The site on this target, a very short patch repair endonuclease from Coriobacteriia, poses a mixed chemical problem. Its helices present a hydrophobic patch bordered by charges of both signs, and beside it runs a tail rich in acidic residues. A binder has to cover the greasy part without stranding the polar groups around it. All structures and effects here come from computed models and assessments of the interface, not from experiments.

Target sequence: MEVQAKNKSMQGNKRRDTKPELILRKMLRDAGYPGYRLQWKVPGRPDIAYPGRKIAVFINGCFWHRCPKCNLPIPKSNQEFWKAKFRRNVERDRKNTNELEALGWKVFVIWECELRQPEASGSIEYLFLKLGEEKDENP

Starting binder, an 80-residue minibinder: DDDDDLNVEGMSPEERALAIRQLKFVLKAANAYLERLQAKLKRAEAAGSSSRYIRRIKRAIRRAKYMIKRISRKLRRLQQ

Backbone model:
């Protein structure tokens, strides 16, 4: 959690945008899906969870989690540190997804870049489709 | 409250364009949700479902219509 209130002054105009997790939460509420939980106690503590539906949503920063579309470069200095850190993040993401799926959860990964063009994101569209299928009373 | 924090006058052109794209997506999703709720209501009525269940669906429909109206107003503000 960002606790240094003065850090955003260094990136002022760039940080006028709402954080990705707040953007998606607002989209979900506006579309009629306000019942999510935050930091639910399941593997990975997803950014957004619908426990009754077993839907978990991870909102991944493209730099830290290595978005395949953005393919951002590794920082030039301390490359072994960064490579090790990125490898741990990606492996942890994979492990969390596997564990959640073994528990019967559907796992959605939404990249921060996708939230800038949600109309072009199959993942975001599929998430909203699954949420729109309300809890089925069908046998 | 929190959902009415749209600051059109403080937006750069890029921020405005992003907000418009996001709201258009949400509006499409909200309309699709409303259509599914209306179909669900028709099925529940045809099946003779409980009054409590039918009332729950009707409340969701009213909420969806309200949210669609709010989203539409925000879009009009951004697109002027």
């Amino acid at each position: 959690m960002e606790v240094q209130a003065k850090n955003k002054s260094m990136q002022g105009n760039k940080r006028r945008d709402t954080k990705p997790e707040l953007i998606l939460r607002k989209m979900l509420r506006d579309a009629g899906y306000p019942g999510y939980r935050l930091q639910w106690k399941v593997p990975g503590r997803p950014d957004i969870a619908y426990p009754g539906r077993k839907i978990a949503v991870f909102i991944n920063g493209c730099f830290w989690h290595r978005c395949p579309k953005c393919n951002l470069p590794i920082p030039k200095s301390n490359q072994e540190f960064w490579k090790a850190k990125f490898r741990r993040n990606v492996e942890r993401d994979r492990k969390n997804t596997n564990e959640l799926e073994a528990l019967g959860w559907k796992v959605f990964v939404i990249w921060e870049c996708e939230l800038r063009q949600p109309e072009a994101s199959g993942s975001i569209e599929y998430l909203f489709l699954k949420l729109g299928e309300e809890k089925d009373e069908n046998p | 409250d929190d959902d009415d924090d749209l600051n059109v006058e403080g937006m750069s052109p890029e921020e405005r364009a992003l907000a418009i794209r996001q709201l258009k997506f949400v509006l499409k999703a909200a309309n699709a949700y409303l259509e599914r709720l209306q179909a669900k209501l028709k099925r529940a009525e045809a099946a003779g479902s409980s009054s409590r269940y039918i009332r729950r669906i009707k409340r969701a429909i009213r909420r969806a219509k309200y949210m669609i109206k709010r989203i539409s107003r925000k879009l009009r503000r951004l697109q002027q």

In the starting model, the binder's first helix lays F25, V26 and A29 across the patch formed by target M27, A31, P118, I124 and F128. Its second helix reaches target D30 and E137. Each mutant is made from the best design so far, the incumbent, and compared with it.

## Mutant 1: M67Y

With M67Y, in the second helix, predicted binding is improved. The methionine lies against target D30, whereas the tyrosine packs on A31 and G32, small residues that probably leave room for a flat ring. The pose shifts, and binder K74 exchanges its proximity to the like-charged target K26 for a salt bridge with D30, so part of the benefit may be indirect. This mutant becomes the incumbent.

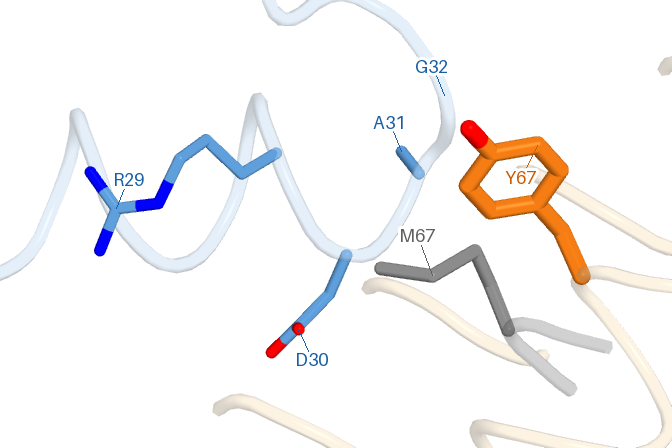
M67Y near target D30, A31 and G32, with the old side chain gray, the new one orange and target residues blue. Only one of the repeated predictions is pictured each time, with dashes for its possible hydrogen bonds; the text counts only contacts that most of the models share.

## Mutant 2: F25Y and K40R

These two first-helix changes leave predicted binding greatly reduced, and no reliable pose emerges. Binder F25 normally nestles among target M27, P118, I124, E125 and F128, while K40 only grazes the tail at D136 and E137. Burying a hydroxyl in that largely hydrophobic pocket could be costly, but the pair cannot tell us which change is responsible.

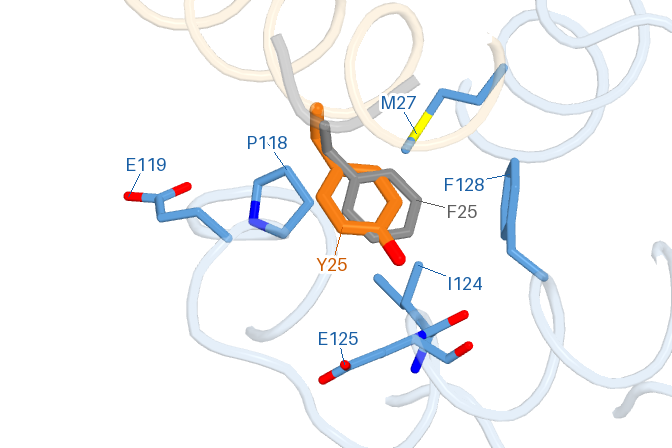
F25Y with target M27, P118, E119, I124, E125 and F128.

## Mutant 3: L23K and I71R

Predicted binding is sharply reduced by L23K in the first helix together with I71R in the second. In the incumbent, I71 rests on target D30 and L23 just brushes it. Positive charges might seem natural partners for an aspartate, yet the complex cannot be modelled with confidence. They may crowd target K26 or disturb the packing between the binder's helices.

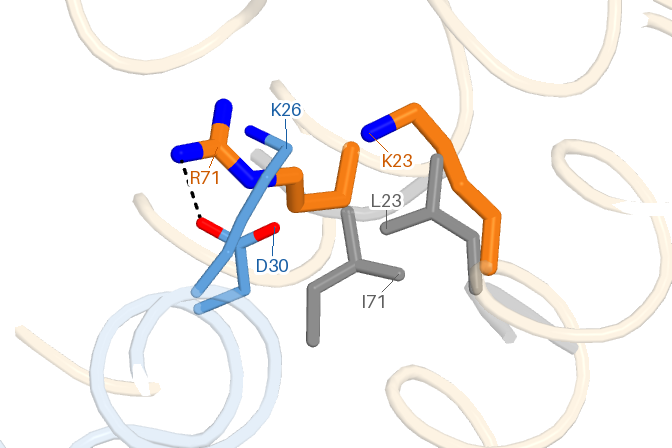
I71R and L23K beside target K26 and D30.

## Mutant 4: V26I

V26I adds one carbon in the first helix, and predicted binding is reduced. Isoleucine touches target M27, D30 and A31 just as valine does, so the local contacts do not explain the loss. Binder K74 again comes near target K26, hinting that the added bulk nudges a snug fit.

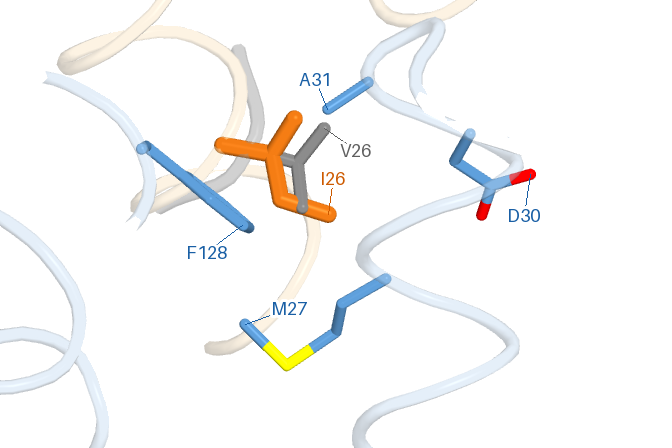
V26I against target M27, D30, A31 and F128.

## Mutant 5: V26P

Proline at the same position leaves predicted binding severely reduced. Valine's packing on target M27, D30 and A31 gives way to a complex with no dependable placement. Proline lacks the amide hydrogen that a helix needs, so it probably distorts the segment that also carries binder F25.

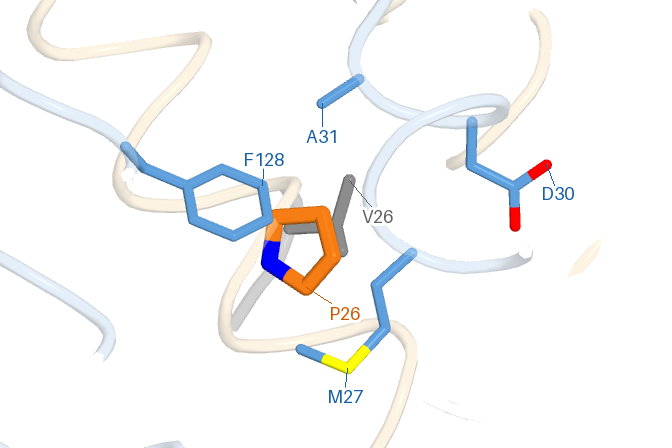
V26P, laid onto the earlier design's pose, near target M27, D30, A31 and F128.

## Mutant 6: R36T

For R36T, further along the first helix, predicted binding is reduced. The arginine packs on target L129, presumably through its long aliphatic stem. Threonine makes no lasting contact, and the binder moves. A short, branched side chain seems unable to span the gap.

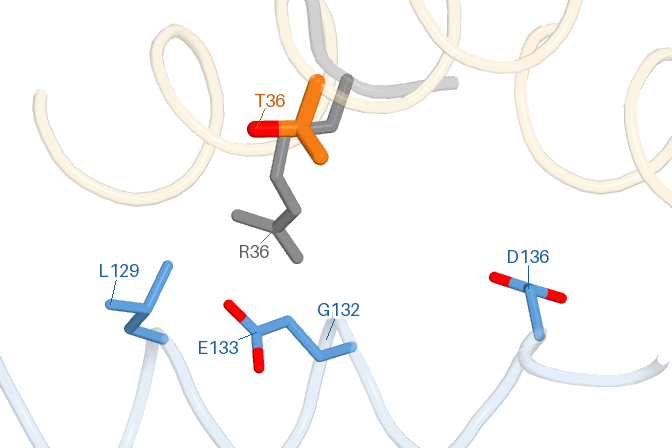
R36T with target L129, G132, E133 and D136.

## Mutant 7: Y33Q

Predicted binding is greatly improved by Y33Q in the first helix. The binder's tyrosine packs on target G132 and hydrogen-bonds to D136. Glutamine keeps the packing but bonds to the backbone of G132 instead, where the target's helix ends and carbonyl groups are typically free for a donor.

Binder K40 also gains a hydrogen bond to the backbone of target E134, and binder S50 bonds to E137. The slimmer side chain may let the tail settle against the binder. Y33Q joins M67Y in the incumbent.

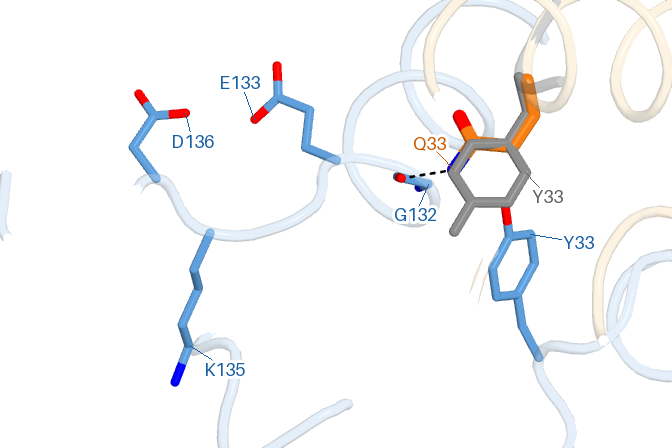
Binder Y33Q near target Y33, G132, E133, K135 and D136.

## Mutant 8: A30L

A30L, in the first helix, leaves predicted binding essentially unchanged. The alanine has no persistent partner, and leucine reaches target A31. That extra touch apparently adds little, and the incumbent keeps its alanine.

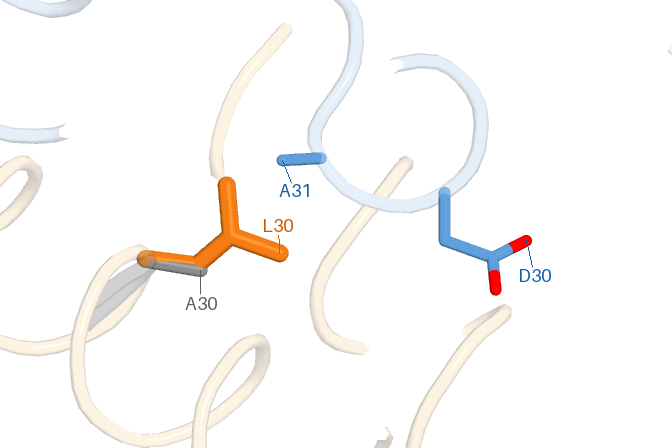
A30L beside target D30 and A31.

## Mutant 9: K40R

When K40R is made alone, predicted binding is greatly reduced. The lysine hydrogen-bonds to the backbone of target E134 and forms a salt bridge with D136. Arginine pairs with the E134 side chain instead, and the pose shifts. Binder R36 leaves target L129, and binder S50 lets go of E137. The charge is conserved, but the larger group seems to upset this arrangement of the tail.

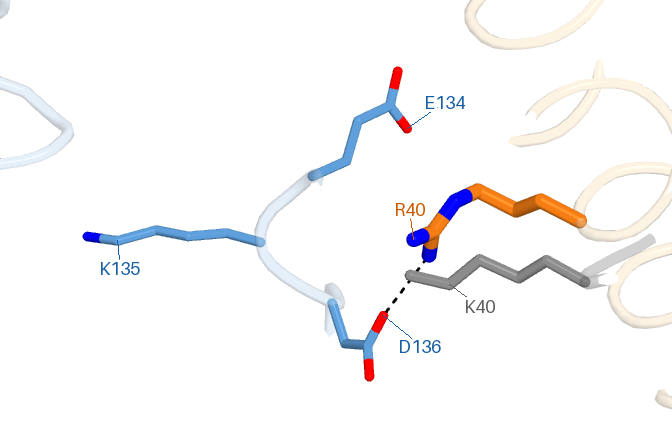
K40R with target E134, K135 and D136.

## Mutant 10: R36D

Reversing the charge with R36D gives strongly reduced predicted binding. As with threonine, the contact with target L129 disappears and the binder shifts. Aspartate is also short, and its negative charge near the acidic tail may add a further penalty.

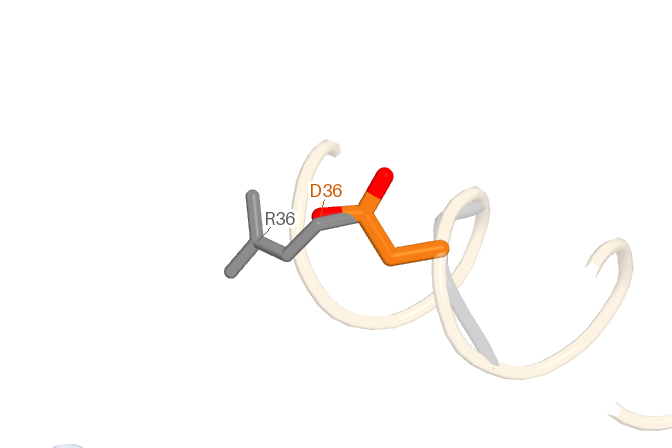
R36D, with the old binder laid onto the new pose and no target residue close enough to draw.

## Mutant 11: L37F

Predicted binding is reduced with L37F in the first helix. Leucine only skims target E134, while phenylalanine packs on it, and binder Q33 gains a hydrogen bond to target Y33. However, binder R36 loses target L129 and binder S50 loses E137. The ring seems to win its contact at the expense of more useful ones.

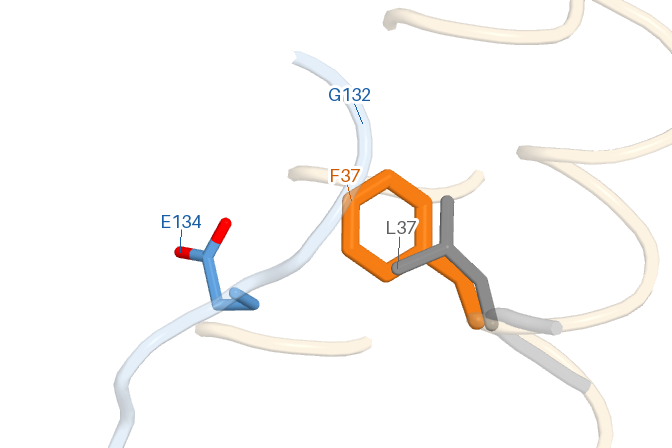
L37F near target G132 and E134.

## Mutant 12: A29V and Q33R

Together, A29V and Q33R give improved predicted binding. Both sit in the first helix. Valine packs on target F128 as alanine does, but offers more hydrophobic surface. Arginine preserves glutamine's packing and backbone hydrogen bond at target G132 and adds a salt bridge with E134.

Elsewhere, binder E15 bonds to the backbone of target R16, and binder Q22 and L37 pack on target I23 and E134 respectively, although binder K40 loses its backbone bond to E134. Neither change is tested alone, so the gain belongs to the pair, and both enter the incumbent.

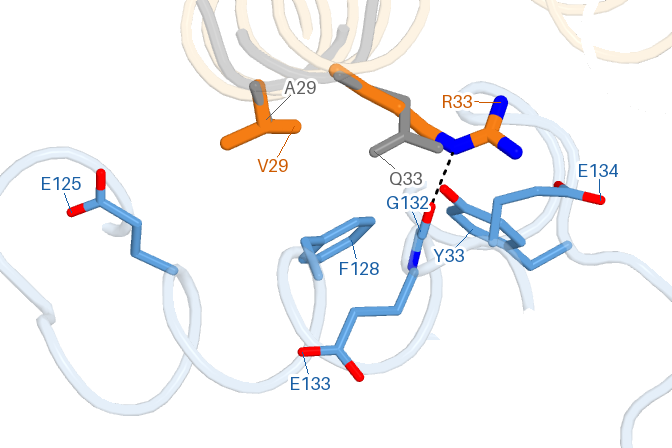
Q33R and A29V with target Y33, E125, F128, G132, E133 and E134.

## Mutant 13: A30L

On the new incumbent, A30L again leaves predicted binding about the same. Leucine reaches target A31 where alanine has no stable contact, and binder R33 bonds to target Y33. Losses elsewhere, including binder E15's bond to target R16 and binder L23's packing on D30, may offset this. The change is not kept.

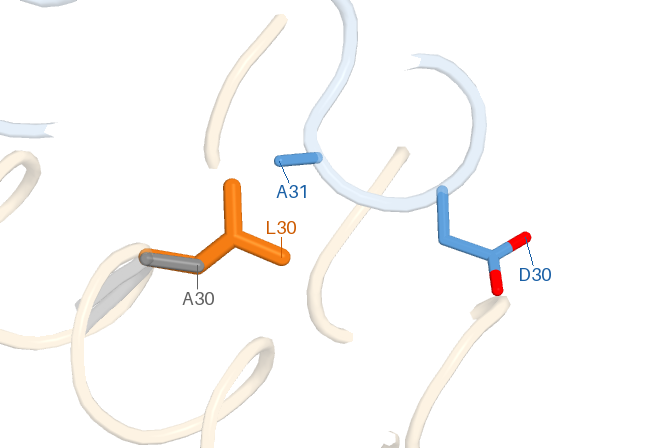
A30L next to target D30 and A31.

## Mutant 14: K40R

This time K40R leaves predicted binding effectively unchanged. Lysine packs on target E134 and pairs with D136, whereas arginine bonds to the D136 backbone and pairs with E137. In the shifted pose, binder R33 trades its bond to target G132 for a salt bridge with D136.

The lysine in this incumbent already lacks its backbone bond to target E134, which may be why replacing it costs less than in mutant 9. K40 stays.

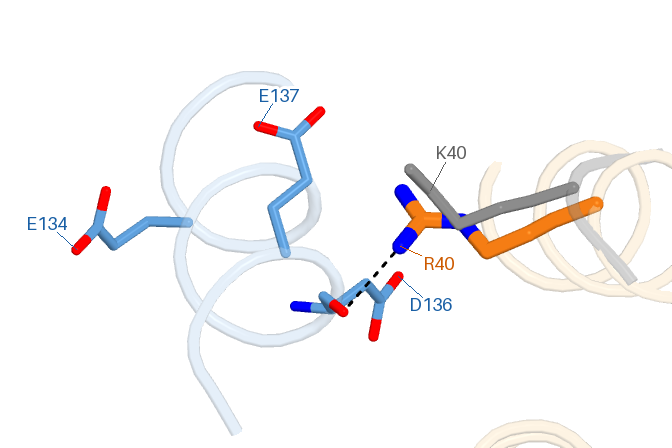
K40R with target E134, D136 and E137.

## Mutant 15: R21H and Y67S

With R21H in the first helix and Y67S in the second, predicted binding is reduced. Binder R21 bonds to the backbone of target R116, lies along Q117 to E119 and forms a salt bridge with E119. Histidine retains only packing and a hydrogen bond at E119. Serine hardly reaches target A31 and G32, which the tyrosine covers, and the pose shifts. Both changes give up contact, so either could account for the loss.

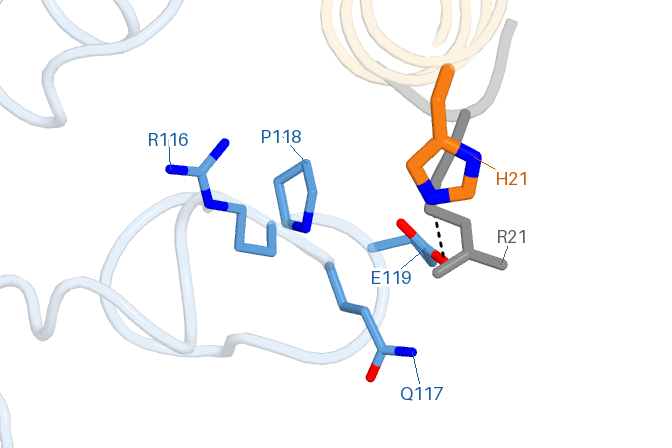
R21H beside target R116, Q117, P118 and E119.

## Mutant 16: Y53F

Removing a second-helix hydroxyl with Y53F leaves predicted binding much as it was. Either ring packs on target D136 and E137, suggesting that the hydroxyl contributes little. The incumbent retains tyrosine.

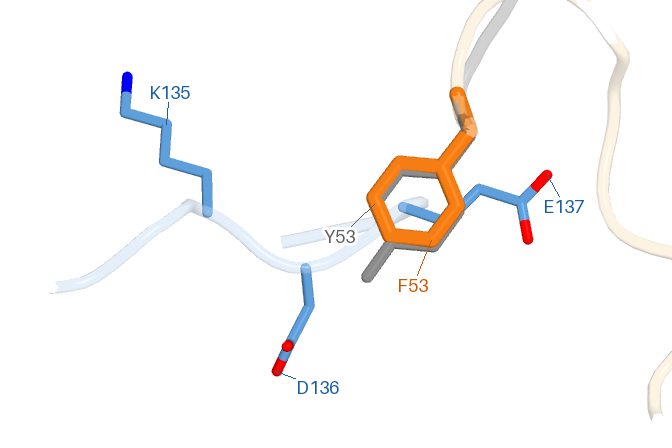
Y53F against target K135, D136 and E137.

## Mutant 17: L18F

Predicted binding is about unchanged for L18F in the first helix. Leucine packs on target R116, and phenylalanine reaches I23 as well. As the pose shifts, binder K28 and R33 gain salt bridges with target E125 and D136, but hydrogen bonds to the target backbone at R16 and G132 are lost. The exchange appears to even out, and L18 remains.

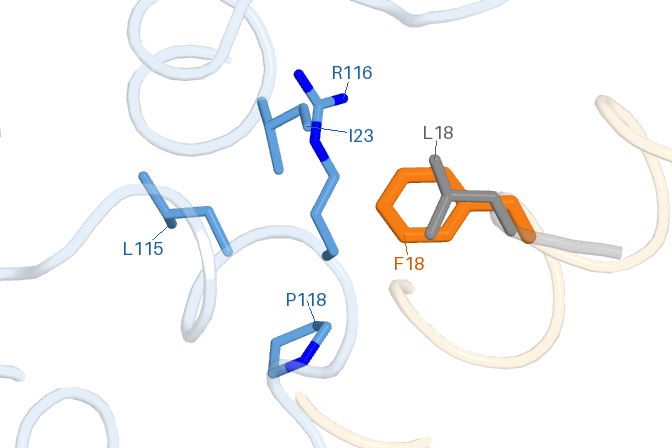
L18F with target I23, L115, R116 and P118.

## Mutant 18: Q22Y

Q22Y, in the first helix, leaves predicted binding greatly reduced. Glutamine packs on target I23 and M27. Tyrosine looks well connected, bonding to D30 and to the backbone of K26 and M27. Yet the pose shifts, binder E15 loses its bond to target R16, and binder R33 comes away from G132. The ring probably fits only by displacing the helix, so the design from mutant 12 stands.

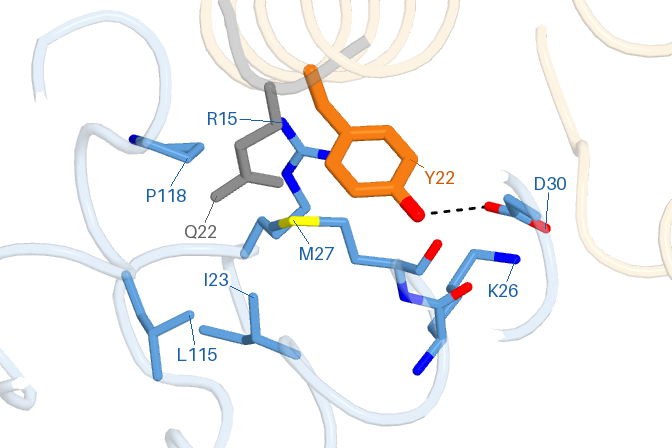
Q22Y among target R15, I23, K26, M27, D30, L115 and P118.

## What the predictions favor

The best design overall is mutant 12, which differs from the start by A29V, Y33R and M67Y. Its interface is confidently modelled, and its predicted binding is greatly improved over the start.

Final sequence: DDDDDLNVEGMSPEERALAIRQLKFVLKVANARLERLQAKLKRAEAAGSSSRYIRRIKRAIRRAKYYIKRISRKLRRLQQ

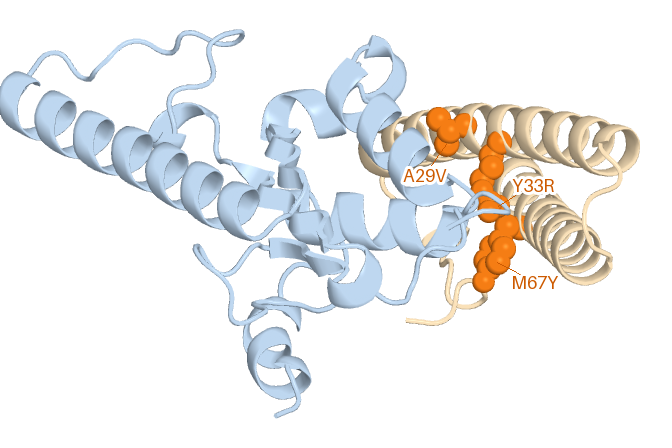
The final complex, with the target pale blue, the binder pale orange and the side chains that differ from the start as orange spheres.

At the center, the predictions favor closely fitted hydrophobic side chains: binder F25 in the pocket around target M27, I124 and F128, V26 over M27 and A31, and a small nonpolar residue at 29 against F128. On one flank, binder Y67 covers target A31 and G32 while binder K74 pairs with D30. On the other, binder R21 runs along target R116 to E119.

Toward the acidic tail, they favor long, flexible hydrogen-bond donors. Glutamine or arginine at binder position 33 meets the backbone of target G132, binder R36 reaches L129, and binder K40, R56 and S50 engage the tail's carboxylates. Lysine is the safer choice at 40, since arginine is neutral or harmful depending on the background. Binder positions 18, 30 and 53 tolerate the changes tried without benefit.

The models argue against proline or extra bulk at binder position 26, aromatic rings at 22 and 37, and short or acidic residues at 36. Tyrosine at 25 and positive charges at 23 and 71 are suspect, though they are tested only in pairs. A new local contact is seldom favored when it pulls the rest of the interface out of place.